# Reshaping a nanobody against a fungal HPt domain

The surface this nanobody covers is mostly helical, with a short acidic loop running through it and a mix of oily and polar side chains. It belongs to an HPt domain-containing protein from a fungus of uncertain classification. All structures and outcomes here are computed predictions, and none has been measured.

Target sequence: MASDDIVDHSIFDQLLEMDEDDEERSFSRDIVLNYFEQAETTFASMDNSLGAKDLPSLSRLGHFLKGSSAALGLTKVKASCEKIQHYGNLKDEHGSGSISEDEALKRIGALLAQTKEEYREAEDYLKKFYASA

Starting nanobody: EVQLVESGGGLVQTGDSLRLSCAASGSSSEPEAMAWFRQAPGKQRELVARVQRNGKIYYADFAKVRFTISRDTAKQTVYLQMSSLRPEDTAVYYCAVVVGLRIYWGQGTQVTVSS

Predicted structure:
Amino acid sequence: MASDDIVDHSIFDQLLEMDEDDEERSFSRDIVLNYFEQAETTFASMDNSLGAKDLPSLSRLGHFLKGSSAALGLTKVKASCEKIQHYGNLKDEHGSGSISEDEALKRIGALLAQTKEEYREAEDYLKKFYASA
Amino acid sequence: EVQLVESGGGLVQTGDSLRLSCAASGSSSEPEAMAWFRQAPGKQRELVARVQRNGKIYYADFAKVRFTISRDTAKQTVYLQMSSLRPEDTAVYYCAVVVGLRIYWGQGTQVTVSS
């Protein structure tokens, strides 16, 4: 679990199967590069939405990046985005109890910083993976 | 939920041609890529060809000369035109589609090439 916390290879390796015969691994590489672009755009949109106190947009953006991160096996980013989604719906981190708008904005502010760090870790791992091929 | 329906498989003779098709439905967004894979008895599944949204196409070495992949974006359908078929091409052919960075697989269509 500890060494696989960045990327769940039971998910990610399914992508690698799809381009095993491709020396450049262009199929999985393009999927991962597309994810990086989507993630960067999504984080920028989250920053703007947080500044505008736009909780519905933050929830939608969290939901979107959660799905994209899950598809690549990025466990930490997925989990943090799920919490952002819940906070944007005025729920606690488990999606159970209600929280105020002010509390939701506070928690998303702190969590967004953490999520960007988790993303950078995953990005670094995946860039090294494709550079060492 | 994305659904894939393959068709066009069958029993043919060496030298014949076949056209496989795979229609994707149930997605609100255009697929990032569509691909054909095949699995012969007792072998691992292998890529045949892939076409990406930007028009980029890849072929496995065995397919470069004899097979052509194409797509109809209006119908969200991918085709595999197979020419000069050989007994070694006998396999279950699977459609694969990438939507929202997720990979979806069809149930497969059997192609059998008799000598």

Residues are numbered sequentially along each chain, without an antibody numbering scheme. At the start, the binder's A33, R50 and V98 rest on target F27, its CDR3 loop lies against L15, I31, Y35, S68 and A71, and its framework meets E17 and M18. Each variant is built on the best design so far, the baseline, and compared with it.

## A33->I

Is binding gained or reduced with A33->I? Reduced, the prediction says. In CDR1, alanine's methyl group sits against target F27. With isoleucine, no reliable pose emerges, so we can only infer that a branched side chain crowds the spot. Alanine stays.

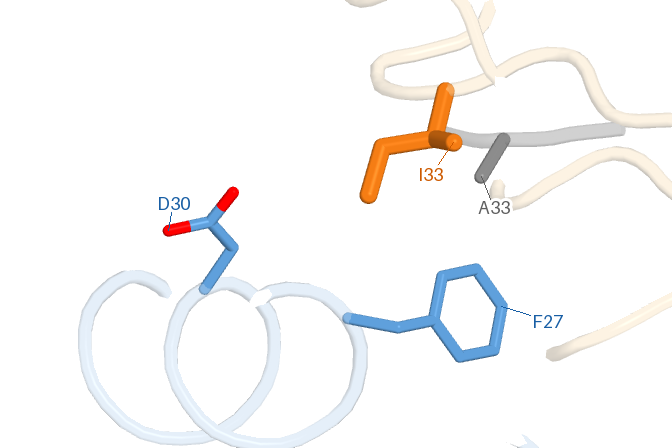
A33->I near target F27 and D30, with the old side chain gray, the new one orange and target residues blue. Here and below, any dashes link polar atoms that lie close in one sampled model; only those that persist from model to model count as bonds in the text.

## L101->F

Is this binder improved by L101->F? In the model, it appears so. This CDR3 leucine touches target I31, Y35 and S68. Phenylalanine keeps those partners and adds N34 and Q38, suggesting that its ring covers more of the helical surface. F101 joins the baseline.

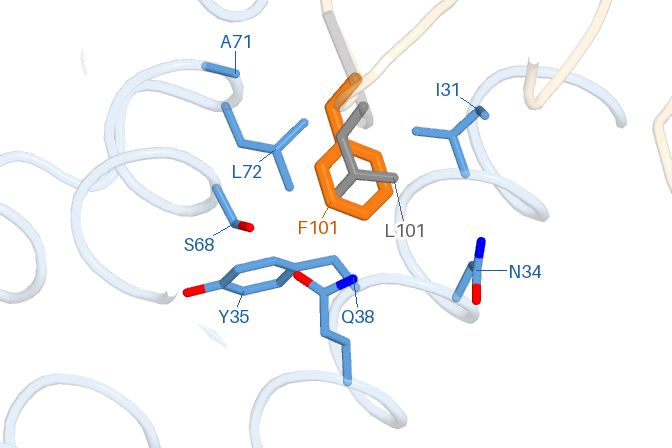
L101->F with target I31, N34, Y35, Q38, S68, A71 and L72.

## Q52->E

Would the Q52->E variant lose grip on the target? No, its grip is predicted to tighten. Both side chains lie against target F27 from CDR2, while framework W105 gains contact with target E17. These contacts do not explain why a negative charge helps. E52 is carried forward.

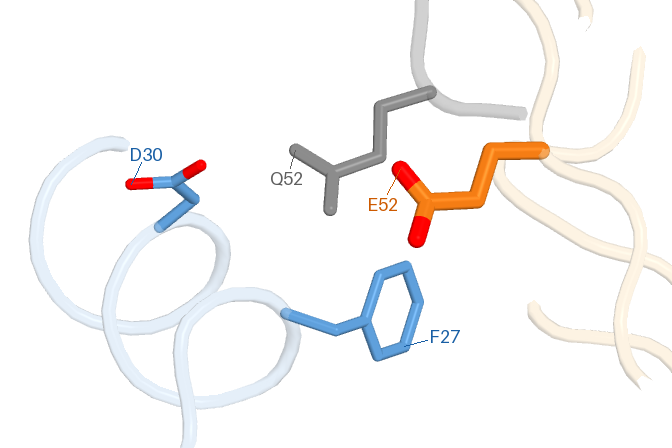
Q52->E beside target F27 and D30.

## R102->A

How does binding shift, if at all, with R102->A? Predicted binding shifts upward. The long CDR3 arginine only grazes target G67, A70 and A71, and alanine just brushes A71. Meanwhile, binder W105 gains a hydrogen bond to target Q14. Shedding a bulky, little-used side chain may let the loop settle, and A102 enters the baseline.

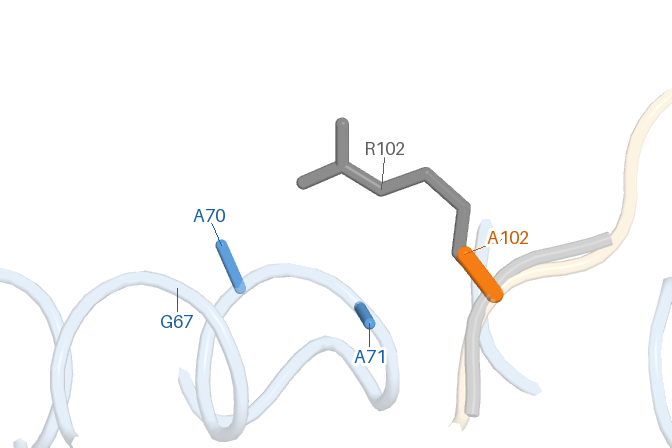
R102->A near target G67, A70 and A71.

## F101->E

Does the F101->E variant still hold onto the target as well as before? Yes, about as well, by prediction. The baseline's ring now reaches target L72 too. Glutamate gives up N34 and Q38 but retains I31, Y35, S68 and L72, so reach may matter more here than aromatic character. With no clear gain, F101 stays.

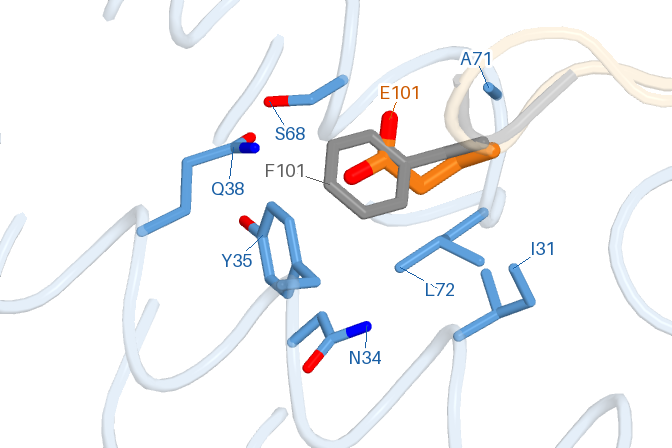
F101->E among target I31, N34, Y35, Q38, S68, A71 and L72.

## F101->N

How does F101->N change affinity for the target? It probably lowers it, according to the model. Of all the ring's partners, asparagine keeps only target I31. Shorter than glutamate, it seems unable to span the patch. The baseline is unchanged.

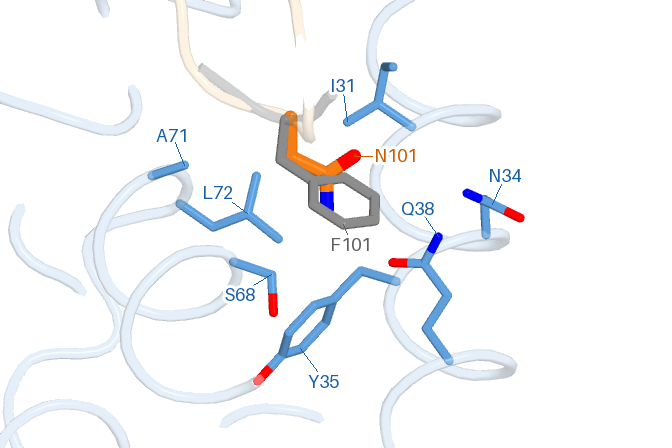
F101->N with target I31, N34, Y35, Q38, S68, A71 and L72.

## A102->P

Is binding gained or reduced with A102->P? It is predicted to be reduced. Proline presses more closely on target A71, but binder I103 trades target M18 for L15, and W105 loses its packing against target E17. Proline's rigid ring may unsettle the neighboring backbone. Alanine is retained.

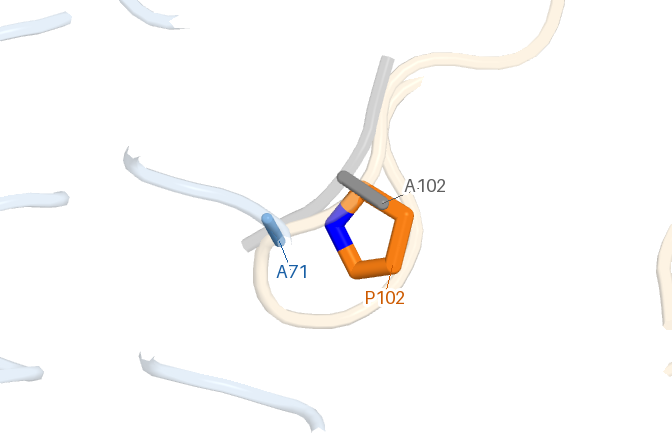
A102->P next to target A71.

## F101->L

Is this binder improved by F101->L? It appears not; modelled binding worsens. Restoring leucine preserves contact with target I31, Y35 and S68 but forfeits N34, Q38 and L72. Both phenylalanine and glutamate reach L72, whereas leucine and asparagine miss it, which hints that this contact matters. F101 remains.

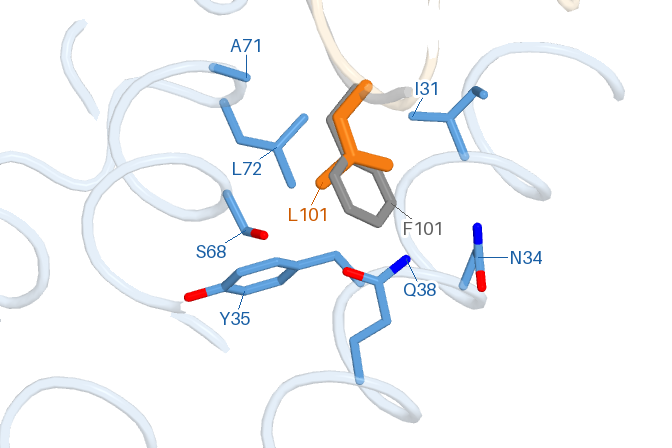
F101->L amid target I31, N34, Y35, Q38, S68, A71 and L72.

## R50->F

Would the R50->F variant lose grip on the target? Yes, its predicted grip loosens greatly. The CDR2 arginine hydrogen-bonds to the backbone of target M18 and lies against M18 and F27. Phenylalanine cannot make that bond and meets S26, F27 and D30 in a shifted pose.

Binder E32 and A33 lose their packing. Although binder E52 gains a hydrogen bond to target N34, it also approaches the like-charged D30, as binder E46 does target D21. Arginine probably anchors the binder's orientation, and it stays.

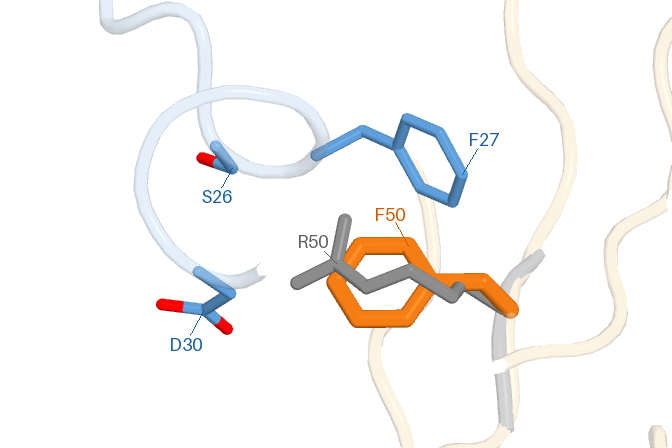
R50->F near target S26, F27 and D30, with the old binder laid onto the new pose.

## Y58->T

How does binding shift, if at all, with Y58->T? It shifts downward in the prediction. The CDR2 tyrosine leans on target D21 and hydrogen-bonds to its backbone, while threonine hardly reaches it. Binder L47 picks up contact with D21, but R50 loses target F27. Tyrosine's length seems needed to hold the acidic loop, and Y58 is kept.

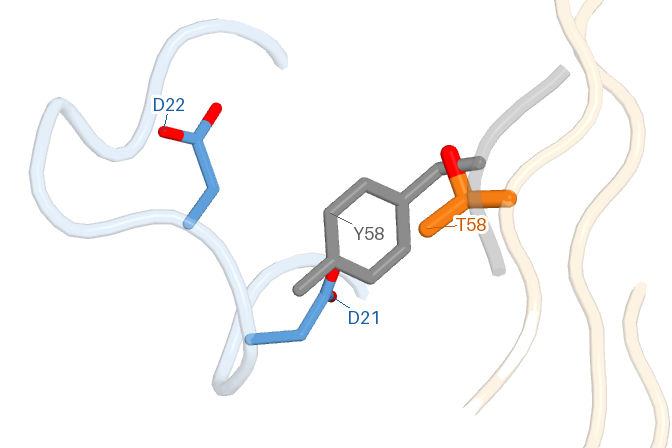
Y58->T beside target D21 and D22.

## G100->Q/I103->V

Does the G100->Q/I103->V variant still hold onto the target as well as before? Yes, and it is predicted to hold even better. In CDR3, glycine skims target I31, whereas glutamine skims A71. Valine keeps isoleucine's contact with target Q14 and exchanges M18 for L15.

Binder A102 now rests on target A71, though E32 loses target F27. The loop may sit more comfortably, but neither substitution can be credited alone. Both enter the baseline.

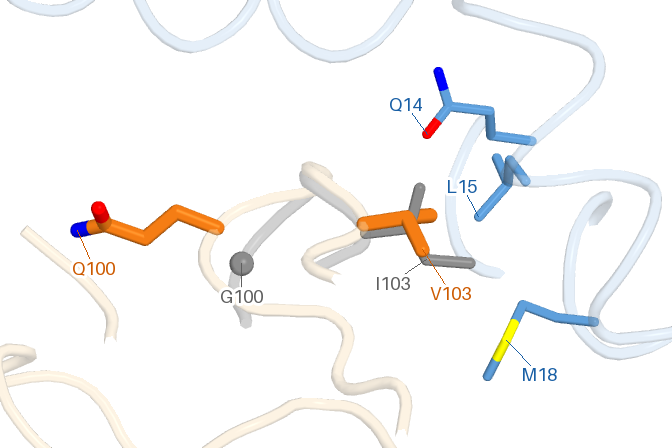
G100->Q/I103->V, with target Q14, L15 and M18.

## A33->G

How does A33->G change affinity for the target? It probably leaves predicted affinity about unchanged. Without the methyl group, contact with target F27 becomes faint. Taken with the isoleucine variant, this suggests that staying small matters more than the contact itself. A33 is retained.

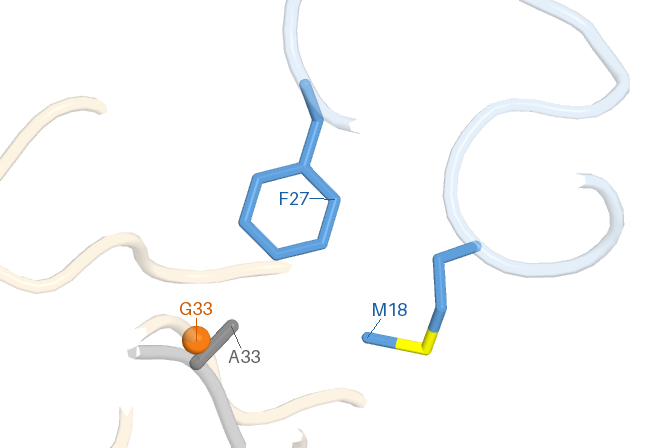
A33->G near target M18 and F27.

## A102->L

Is binding gained or reduced with A102->L? Computed binding is reduced. Leucine meets target A71 just as alanine does, but distant contacts rearrange. Binder A35 loses target M18, L47 loses packing on E20, and Y58 moves its hydrogen bond to the backbone of D21.

New contacts from binder E32 to target F27 and from binder K56 to target S26 apparently do not compensate. The extra bulk may nudge the whole binder, so alanine stays.

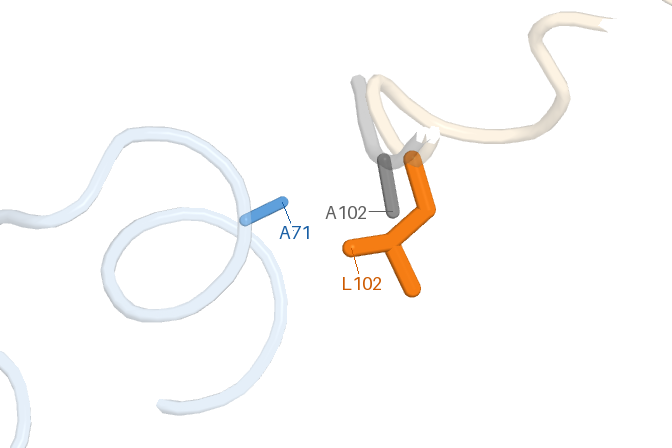
A102->L against target A71.

## A33->W/F101->M

Is this binder improved by A33->W/F101->M? It appears not; predicted binding worsens sharply. The baseline has A33 on target F27 and F101 spread from target I31 to L72, but the variant yields no trustworthy pose. Crowding by tryptophan would fit the isoleucine result, although methionine's share cannot be separated. Neither is adopted.

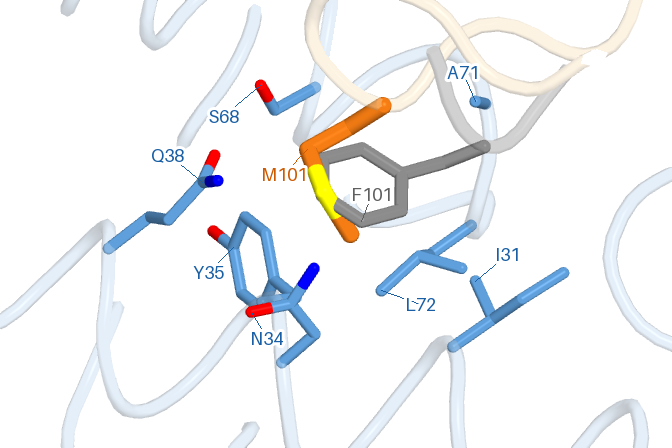
The F101->M substitution with target I31, N34, Y35, Q38, S68, A71 and L72.

## E32->D

Would the E32->D variant lose grip on the target? No, its modelled grip stays about the same. Either CDR1 side chain rests on target I31 and carries the same charge, so the shortening seems to matter little. The baseline keeps E32.

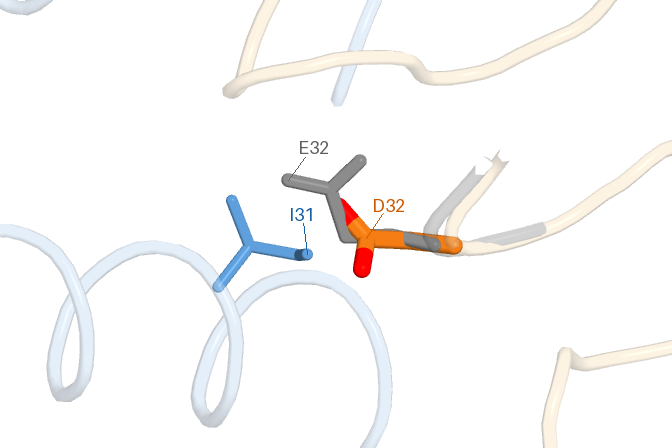
E32->D beside target I31.

## A102->V

How does binding shift, if at all, with A102->V? It is predicted to shift far downward. Valine still touches target A71, and binder E32, K56 and Y58 rearrange as they do with leucine. This time binder L47 loses both its packing and its backbone hydrogen bond to target E20. Branching close to the backbone may be especially awkward in so little space. A102 remains.

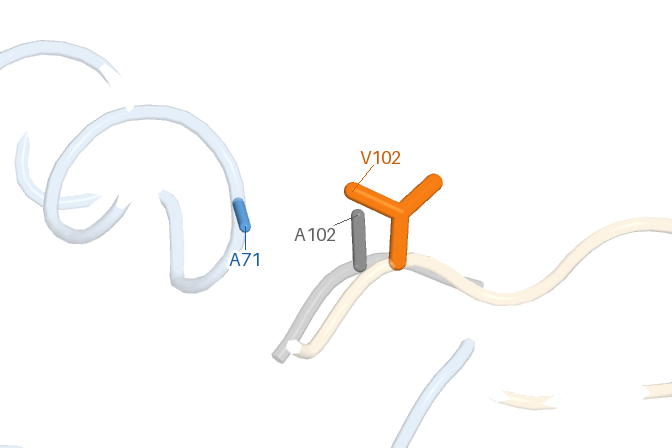
A102->V next to target A71.

## V98->M

Does the V98->M variant still hold onto the target as well as before? No, it is expected to hold far less well. The CDR3 valine nestles against target M18 and F27. Methionine keeps F27 and reaches L15 and I31, but leaves M18.

Binder A102 also loses target A71, V103 loses L15, and W105 loses its hydrogen bond to Q14. The longer side chain plausibly pries the loop away. Valine stays.

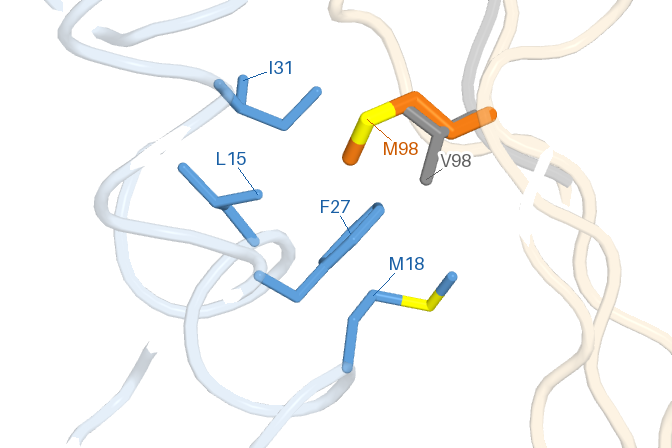
V98->M among target L15, M18, F27 and I31.

## What this target wants

The best design carries Q52->E/G100->Q/L101->F/R102->A/I103->V. It is predicted to bind far better than the starting nanobody, with a confidently modelled interface.

Final nanobody: EVQLVESGGGLVQTGDSLRLSCAASGSSSEPEAMAWFRQAPGKQRELVARVERNGKIYYADFAKVRFTISRDTAKQTVYLQMSSLRPEDTAVYYCAVVVQFAVYWGQGTQVTVSS

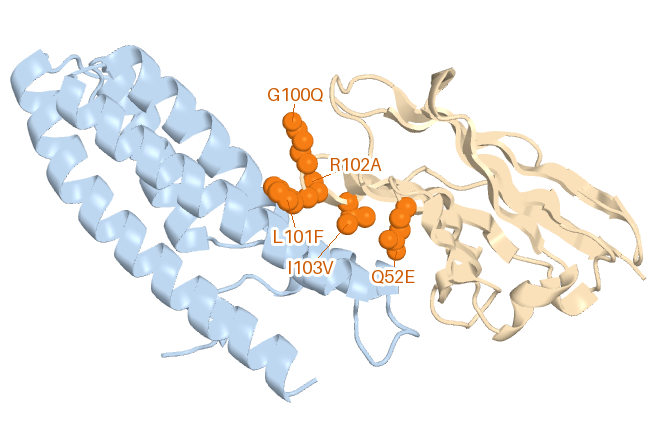
The final complex, with the target pale blue, the binder pale orange and side chains that differ from the start as orange spheres.

Around target M18 and F27, the predictions favor a compact valine at binder position 98, alanine or glycine at 33, and an arginine at 50 that bonds to the M18 backbone. They prefer glutamate to glutamine at 52, for unclear reasons, and accept either acidic residue at 32.

In CDR3, they favor a side chain at 101 that spans target I31, Y35, S68 and L72. Phenylalanine does so, and glutamate fares about as well. Position 102, facing target A71, does best with alanine, while Q100 and V103 are supported only as a pair.

At the acidic stretch, the predictions favor keeping binder Y58 on target D21. The framework adds contacts that no variant tests directly: R45 forms a salt bridge with target E17, F37 rests on E17 and M18, L47 holds E20, and W105 bonds to Q14.

The predictions argue against bulk at 33, 98 or 102, proline at 102, leucine or asparagine at 101, and giving up the hydrogen bonds of R50 or Y58.